The target is translation initiation factor IF-3, or a portion of it: MPVIEKKRTRDLPQINERIRFPKIRVIDTDGSQLGILTPQEALQLAEEKELDLVLLSDKADPPVCRIMDYGKYKFEQEKKAREARKKQHTADVKEVKMRYKIEEHDYNVRVKQAERFLKDGDKVKATVMFRGREIQHSDLAEDLLKRMATDLEPFGEVQQAPKKEGRNMMMLISPKK

The starting design is a 72-residue minibinder: SEEEAREENLLVQFIFALQEADDEEEVEKVVKKYYKRFKNEKFKKQFRASLEEYLETHGMEYLKAKFEELIQ

The two are predicted to dock like this:
């Protein structure tokens, strides 16, 4: 079985001389297709333009490559990945708000809303709001959120335990797979 | 065959369009533009595999279930 040497080869970016397929489909800088070429032919074209031959997908047959500036491509790809991870962290979060003295009926309405959101694949931010000096009743708010976590256990899992956040107490629940 | 050549070209256009997409909204628009246009199972498989690879390398794996539902 290959060990470290093949692992290093597989982890390297697939550009230029590292592209070793018998034939590849090549896209020029402007998106026009240059057709099916050998890697040697494609690399020569890239070198004439002082650019790189970059593998876009080895899941196509033949694999698809593009002549482009790898440094710029790498920077743009890393930026996309960072922004997608930031959005994933906050994406599909629905908020359910209540007072610590919420009536049983209204509480059940909030639980059903949260259940629906979790079933749809959304995260739920459960928030207990305080007015004025009500923050001193944070123990009651924490108990309420813990009850809600228990009631929602079949549908979600607590990602963030109840904690104070400004004039609120909040909890974050993620949907179960 | 002519149909295979056309679908191969279509796959290449899809891969290029994905690489050009700036965000998740544009990725979705590209997927919607292309997913019904493949008839050959070979190219449908390459389309799905290319999309999955793209999502994984760009931190967009959380969109995988959404696109699987759309395509199915």
């Amino acid at each position: 079985m290959p060990v470290i040497e093949k692992k290093r080869t597989r982890d390297l970016p697939q550009i230029n001389e590292r592209i070793r397929f018998p034939k590849i489909r090549v896209i020029d800088t402007d998106g026009s297709q240059l057709g099916i070429l050998t890697p040697q032919e494609a690399l020569q074209l890239a070198e004439e333009k002082e650019l790189d031959l970059v593998l876009l997908s080895d899941k196509a047959d033949p694999p698809v490559c593009r002549i482009m500036d790898y440094g710029k491509y790498k920077f743009e790809q890393e930026k996309k990945a960072r922004e997608a991870r930031k959005k994933q962290h906050t994406a599909d979060v629905k908020e359910v708000k209540m007072r610590y003295k919420i009536e049983e009926h209204d509480y059940n309405v909030r639980v059903k809303q949260a259940e629906r959101f979790l079933k749809d694949g959304d995260k739920v931010k459960a928030t207990v709001m305080f007015r004025g000096r009500e923050i001193q009743h944070s123990d009651l708010a924490e108990d309420l959120l813990k009850r809600m976590a228990t009631d929602l256990e079949p549908f979600g899992e607590v990602q963030q335990a109840p904690k104070k956040e400004g004039r609120n107490m909040m909890m974050l629940i993620s949907p179960k797979k | 065959s002519e149909e295979e050549a056309r679908e191969e070209n279509l796959l290449v256009q899809f891969i290029f369009a994905l690489q050009e997409a700036d965000d998740e909204e544009e990725v979705e628009k590209v997927v919607k533009k292309y997913y019904k246009r493949f008839k050959n199972e070979k190219f449908k498989k390459q389309f799905r595999a290319s999309l999955e690879e793209y999502l994984e390398t760009h931190g967009m794996e959380y969109l995988k279930a959404k696109f699987e539902e759309l395509i199915q």

All structures and binding effects described here are computed predictions rather than measurements.

## Round 1: Position 24

Mutating glutamate 24 to tyrosine in the binder's second helix is disfavored by the calculation. Glu24 forms a salt bridge with the target's Lys87, whereas the neutral ring only rests against it. The binder's Glu25 picks up the pairing, but apparently does not make up the loss.

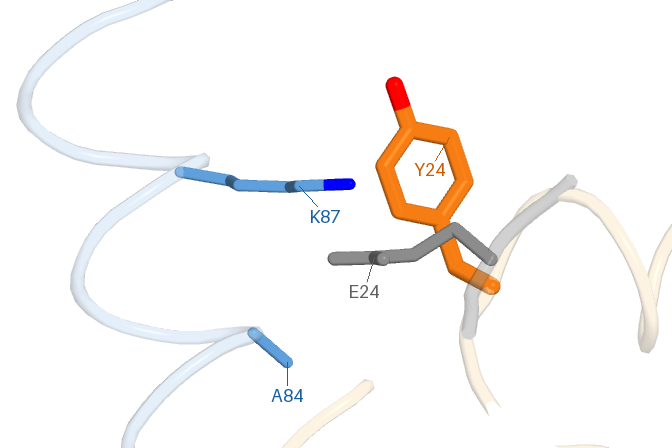
Glutamate 24 to tyrosine near Ala84 and Lys87, with the old side chain gray, the new one orange and target residues blue. Each close-up shows one of several predicted models, with close polar atoms joined by dashes; only those that persist from model to model count as bonds in the text.

## Round 2: Positions 8, 9, 22 and 58

Glutamate 8 to isoleucine, asparagine 9 to histidine, aspartate 22 to glutamate and histidine 58 to aspartate together come out far behind in the prediction. In helix 1, Ile8 gives up a salt bridge to the target's Arg25, while His9 still hydrogen-bonds to Gln33. Loop residue 22 stays peripheral. In helix 3, Asp58 abandons the target's Gln77 and Lys80 to pair with Arg85. Either loss could contribute.

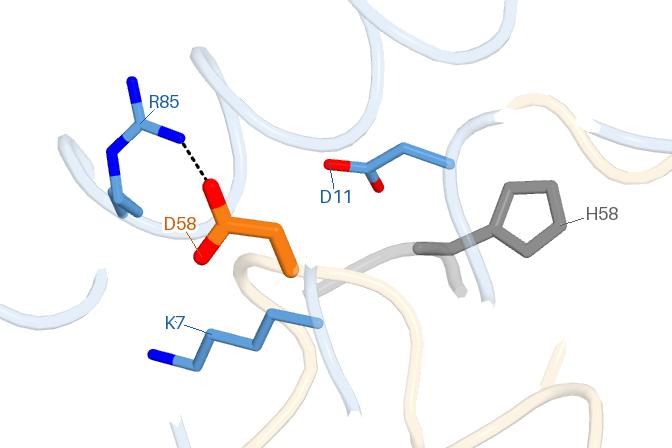
Histidine 58 to aspartate near the target's Lys7, Asp11 and Arg85, with the old binder laid onto the new pose.

## Round 3: Positions 11, 20, 22 and 46

The calculation strongly disfavors combining leucine 11 to histidine, glutamate 20 to isoleucine, aspartate 22 to valine and glutamine 46 to isoleucine. No reliable placement emerges, so the new contacts are unknown. Previously, Leu11 and Glu20 in helix 1 met the target's Ala60 and Arg66, respectively, and Gln46 in helix 3 hydrogen-bonded to the backbone of its Asp61. Isoleucine side chains can supply neither the Arg66 salt bridge nor that hydrogen bond.

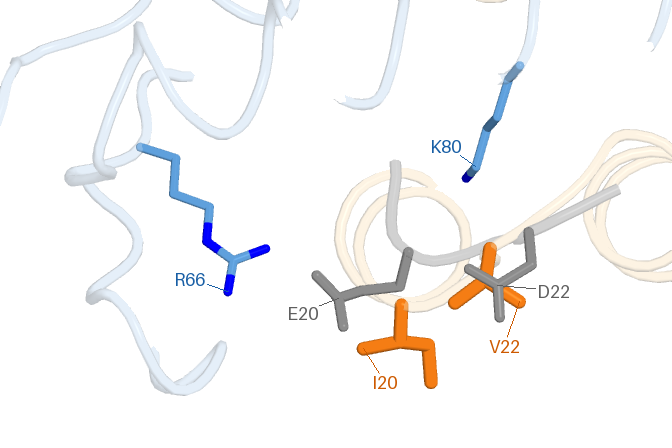
Glutamate 20 to isoleucine and aspartate 22 to valine, with the target's Arg66 and Lys80.

## Round 4: Positions 24, 49, 59 and 62

Glutamate 24 to tyrosine, alanine 49 to leucine, glycine 59 to tryptophan and tyrosine 62 to phenylalanine come out behind in the prediction. Leu49 and Phe62 preserve contacts with the target's Lys59 and Gln88, respectively, and the bulky Trp59 in a binder loop only grazes Ala81. Tyr24 again forfeits the Lys87 salt bridge, a plausible cost given round 1.

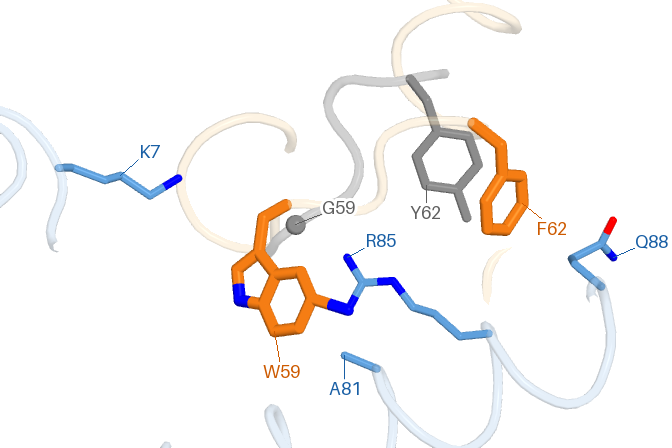
Glycine 59 to tryptophan and tyrosine 62 to phenylalanine near the target's Ala81, Arg85 and Gln88, with the old binder laid onto the new pose.

## Round 5: Position 19

Changing glutamine 19 to histidine in helix 1 is favored by the calculation. Glutamine lies against the target's Leu56 and Tyr73 and hydrogen-bonds to Arg66. Histidine keeps the Leu56 contact and instead hydrogen-bonds to that residue's backbone and to Tyr73, while its own backbone switches partners from Lys80 to Gln77. A rigid ring with polar nitrogens seems to suit a site offering both greasy surface and hydrogen-bond partners. The working design now carries His19.

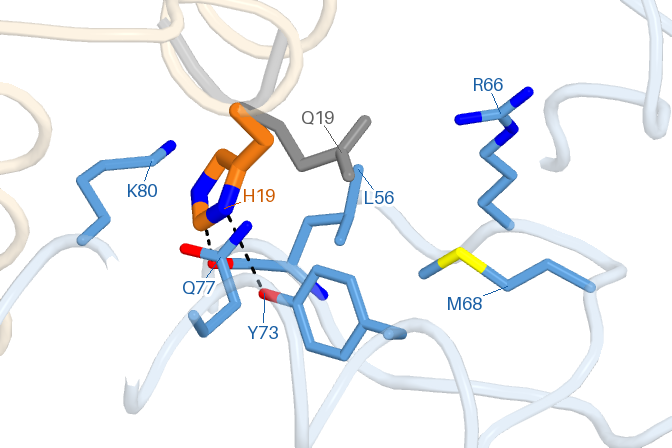
Glutamine 19 to histidine among the target's Leu56, Arg66, Tyr73, Gln77 and Lys80.

## Round 6: Positions 9, 53, 54 and 57

Asparagine 9 to tyrosine, glutamate 53 to arginine, tyrosine 54 to phenylalanine and threonine 57 to isoleucine fall far behind the working design in the prediction. In helix 3, Arg53 turns a repulsion from the target's Asp58 into a salt bridge, but brings positive charge close to Lys59. Phe54 lacks the hydroxyl that bonded to the target's Lys80, Tyr9 loses a side-chain bond to Gln33, and Ile57 remains marginal. Fixing one charge mismatch does not rescue this combination.

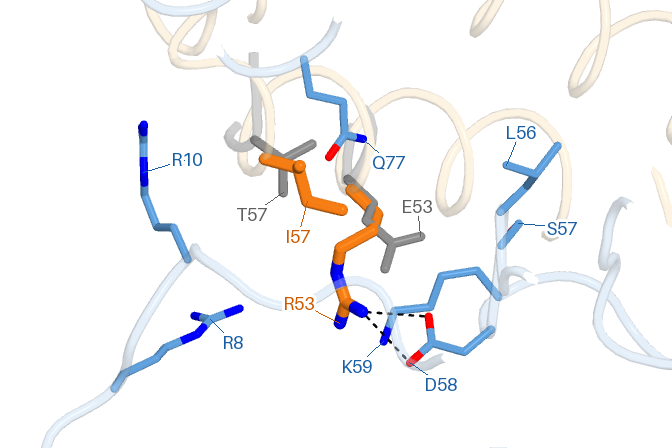
Glutamate 53 to arginine and threonine 57 to isoleucine, with the target's Arg10, Asp58 and Lys59.

## Round 7: Position 9

Asparagine 9 to glutamine comes out about level in the prediction and is not kept. The longer amide loses the hydrogen bond to the target's Gln33, suggesting that this bond contributes little.

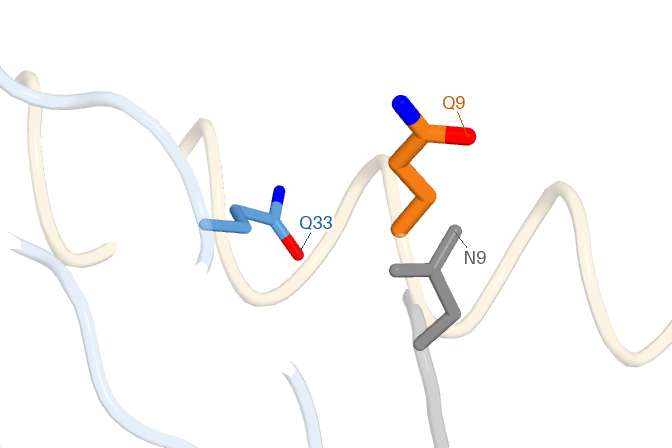
Asparagine 9 to glutamine beside the target's Gln33.

## Round 8: Positions 11, 12, 24 and 53

Leucine 11 to isoleucine, valine 12 to isoleucine, glutamate 24 to glycine and glutamate 53 to arginine are heavily disfavored by the calculation. Val12, in helix 1, nestles among the target's Arg25, Ile27, Gln33 and Val64; the larger Ile12 misses Val64. Ile11 lets go of the target's Ala60, Gly24 loses Ala84 and Lys87, and Arg53 again sits between Asp58 and Lys59. No single cause can be separated out.

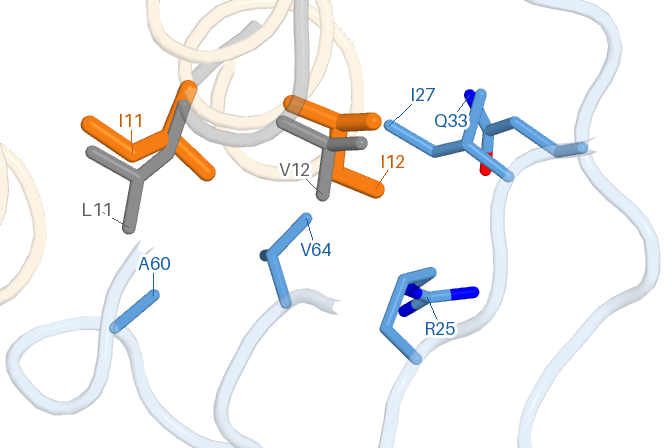
Valine 12 to isoleucine and leucine 11 to isoleucine, with the target's Arg25, Ile27, Gln33, Ala60 and Val64.

## Round 9: Position 58

The calculation is essentially indifferent to histidine 58 to methionine, so His58 stays. Methionine drops the hydrogen bond to the target's Gln77 but still lies against Gln77 and Lys80. Covering their hydrocarbon portions may matter more than the bond.

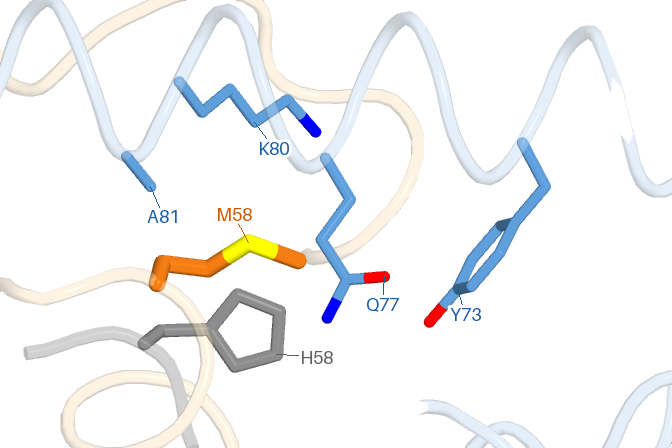
Histidine 58 to methionine near the target's Tyr73, Gln77, Lys80 and Ala81.

## Round 10: Positions 12, 45, 50 and 58

Valine 12 to threonine, lysine 45 to arginine, serine 50 to phenylalanine and histidine 58 to methionine leave the prediction about unchanged, and none is adopted. Threonine, shaped like valine, preserves its contacts and adds a hydrogen bond to the target's Arg25. In helix 3, Phe50 exchanges a hydrogen bond to the target's Ser57 for packing against Ser57 and Lys59. Met58 also reaches Ala81, while Arg45 stays off the interface. Gains and losses may cancel.

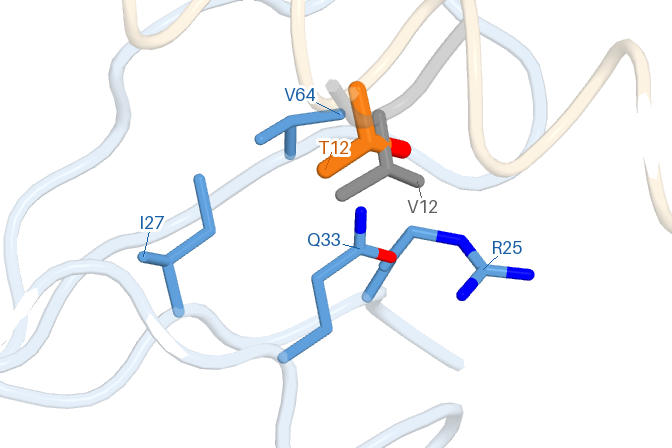
Valine 12 to threonine among the target's Arg25, Ile27, Gln33 and Val64.

## Round 11: Position 16

Phenylalanine 16 to tyrosine, in helix 1, is neither favored nor disfavored by the calculation. Both rings cover the target's Ile27, Gly31 and Arg66, and the hydroxyl finds no new partner. Phe16 remains.

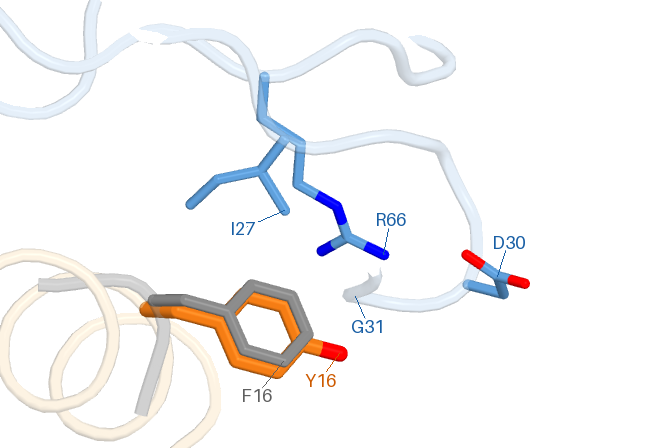
Phenylalanine 16 to tyrosine near the target's Ile27, Asp30, Gly31 and Arg66.

## Round 12: Positions 12, 16, 46 and 50

With valine 12 to aspartate, phenylalanine 16 to leucine, glutamine 46 to arginine and serine 50 to asparagine, the design comes out far behind in the prediction. Its position on the target is too uncertain to assign contacts. Burying a carboxylate against the target's Ile27 and Val64 would be costly, and leucine offers less surface than the ring it replaces, but these explanations are conjecture.

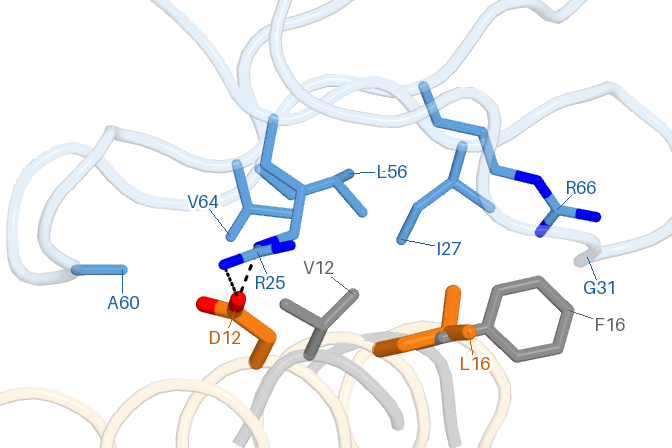
Valine 12 to aspartate and phenylalanine 16 to leucine, with the target's Arg25, Ile27, Val64 and Arg66.

## Round 13: Position 46

Glutamine 46 to glutamate roughly ties with the working design in the prediction and is set aside. Glutamate lies against the target's Lys59 and Ala60 but cannot donate a hydrogen bond to the Asp61 backbone. The binder's Lys42 takes over that bond, perhaps compensating.

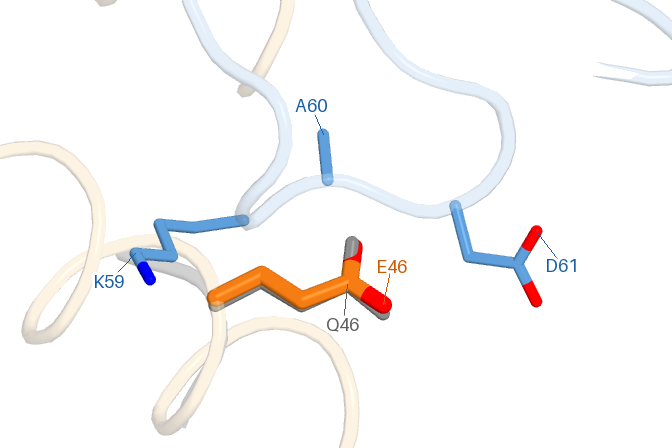
Glutamine 46 to glutamate beside the target's Lys59, Ala60 and Asp61.

## Round 14: Position 21

The calculation strongly disfavors alanine 21 to arginine, in the loop after helix 1. The backbone of Ala21 hydrogen-bonds to the target's Lys80, whereas Arg21 makes no lasting contact. The binder shifts, and its Leu11, His19 and Glu24 all lose interactions. A long, positive side chain probably fits poorly near this lysine-rich target helix.

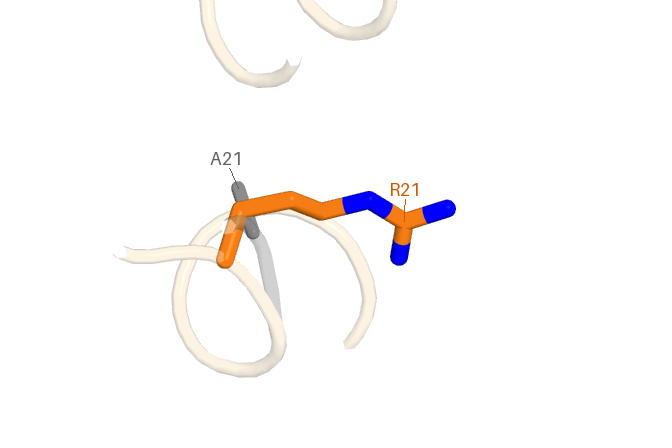
Alanine 21 to arginine, with the old binder laid onto the new pose and no target residue close enough to draw.

## Round 15: Positions 15, 18, 21 and 46

Isoleucine 15 to valine, leucine 18 to alanine, alanine 21 to serine and glutamine 46 to lysine land far behind in the prediction. In helix 1, Ile15 spans the target's Leu56, Ser57 and Val64, but valine falls short of Val64, and Ala18 loses a faint contact with Lys80. Ser21 keeps the backbone bond to Lys80, while Lys46 loses the one to Asp61. The binder's Glu8 also leaves Arg25, and its Val12 leaves Ile27 and Gln33, suggesting that helix 1 is less well seated.

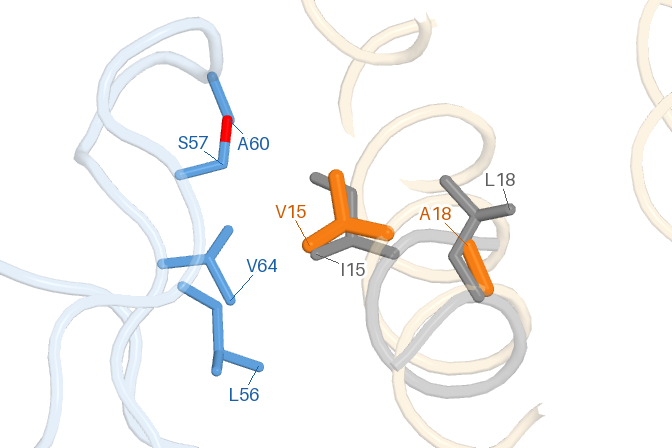
Isoleucine 15 to valine and leucine 18 to alanine, with the target's Leu56, Ser57, Ala60 and Val64.

## Round 16: Positions 5, 8, 12 and 58

Alanine 5 to glutamate, glutamate 8 to alanine, valine 12 to threonine and histidine 58 to methionine come out ahead in the prediction, and all are kept. The salt bridge to the target's Arg25 moves one helical turn, from binder position 8 to the previously unengaged position 5, and the binder's Asn9 now hydrogen-bonds to Arg25 too. Thr12 and Met58 preserve their predecessors' packing, while His19 trades its hydrogen bond to Tyr73 for close contact. Since Thr12 and Met58 appeared in level rounds, the new arrangement around Arg25 is a plausible source of the gain, though it is never tested alone.

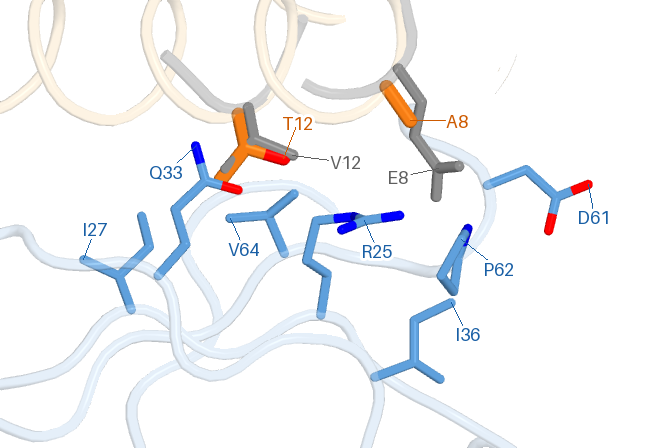
Valine 12 to threonine and glutamate 8 to alanine, with the target's Arg25, Ile27, Gln33 and Val64.

## The final design and the target's preferences

The best design combines the mutations of rounds 5 and 16 and comes out far ahead of the start, with a confidently predicted interface: SEEEEREANLLTQFIFALHEADDEEEVEKVVKKYYKRFKNEKFKKQFRASLEEYLETMGMEYLKAKFEELIQ

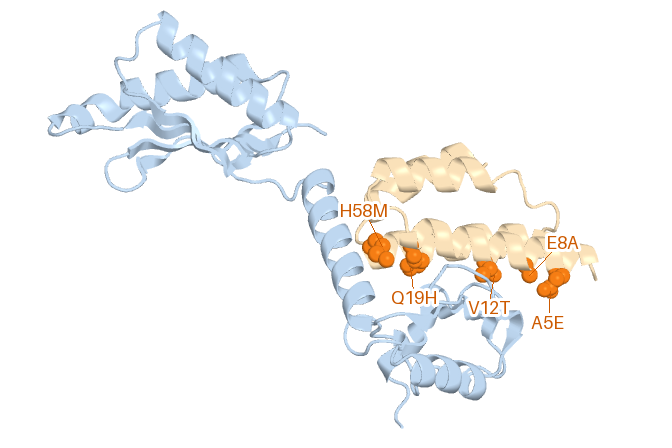
The final complex, with the target pale blue, the binder pale orange and side chains that differ from the start as orange spheres.

The predictions favor a binder whose first helix covers the target's strands around Ile27, Leu56 and Val64. That helix carries compact valine or threonine at 12, isoleucine at 15, an aromatic ring at 16 and, best supported by a single mutation, histidine at 19. Around this core, acidic binder residues 5, 20 and 24 pair with the target's Arg25, Arg66 and Lys87. Histidine or methionine at binder position 58 covers the target's Gln77 and Lys80, while positions 9 and 46 tolerate similar side chains.

The calculations argue against arginine at binder position 21 and tyrosine at 24. With less certainty, because these mutations come only in groups, they also discourage aspartate at 12 or 58, arginine at 53, smaller side chains at 15 or 16, and removing the charge at 20.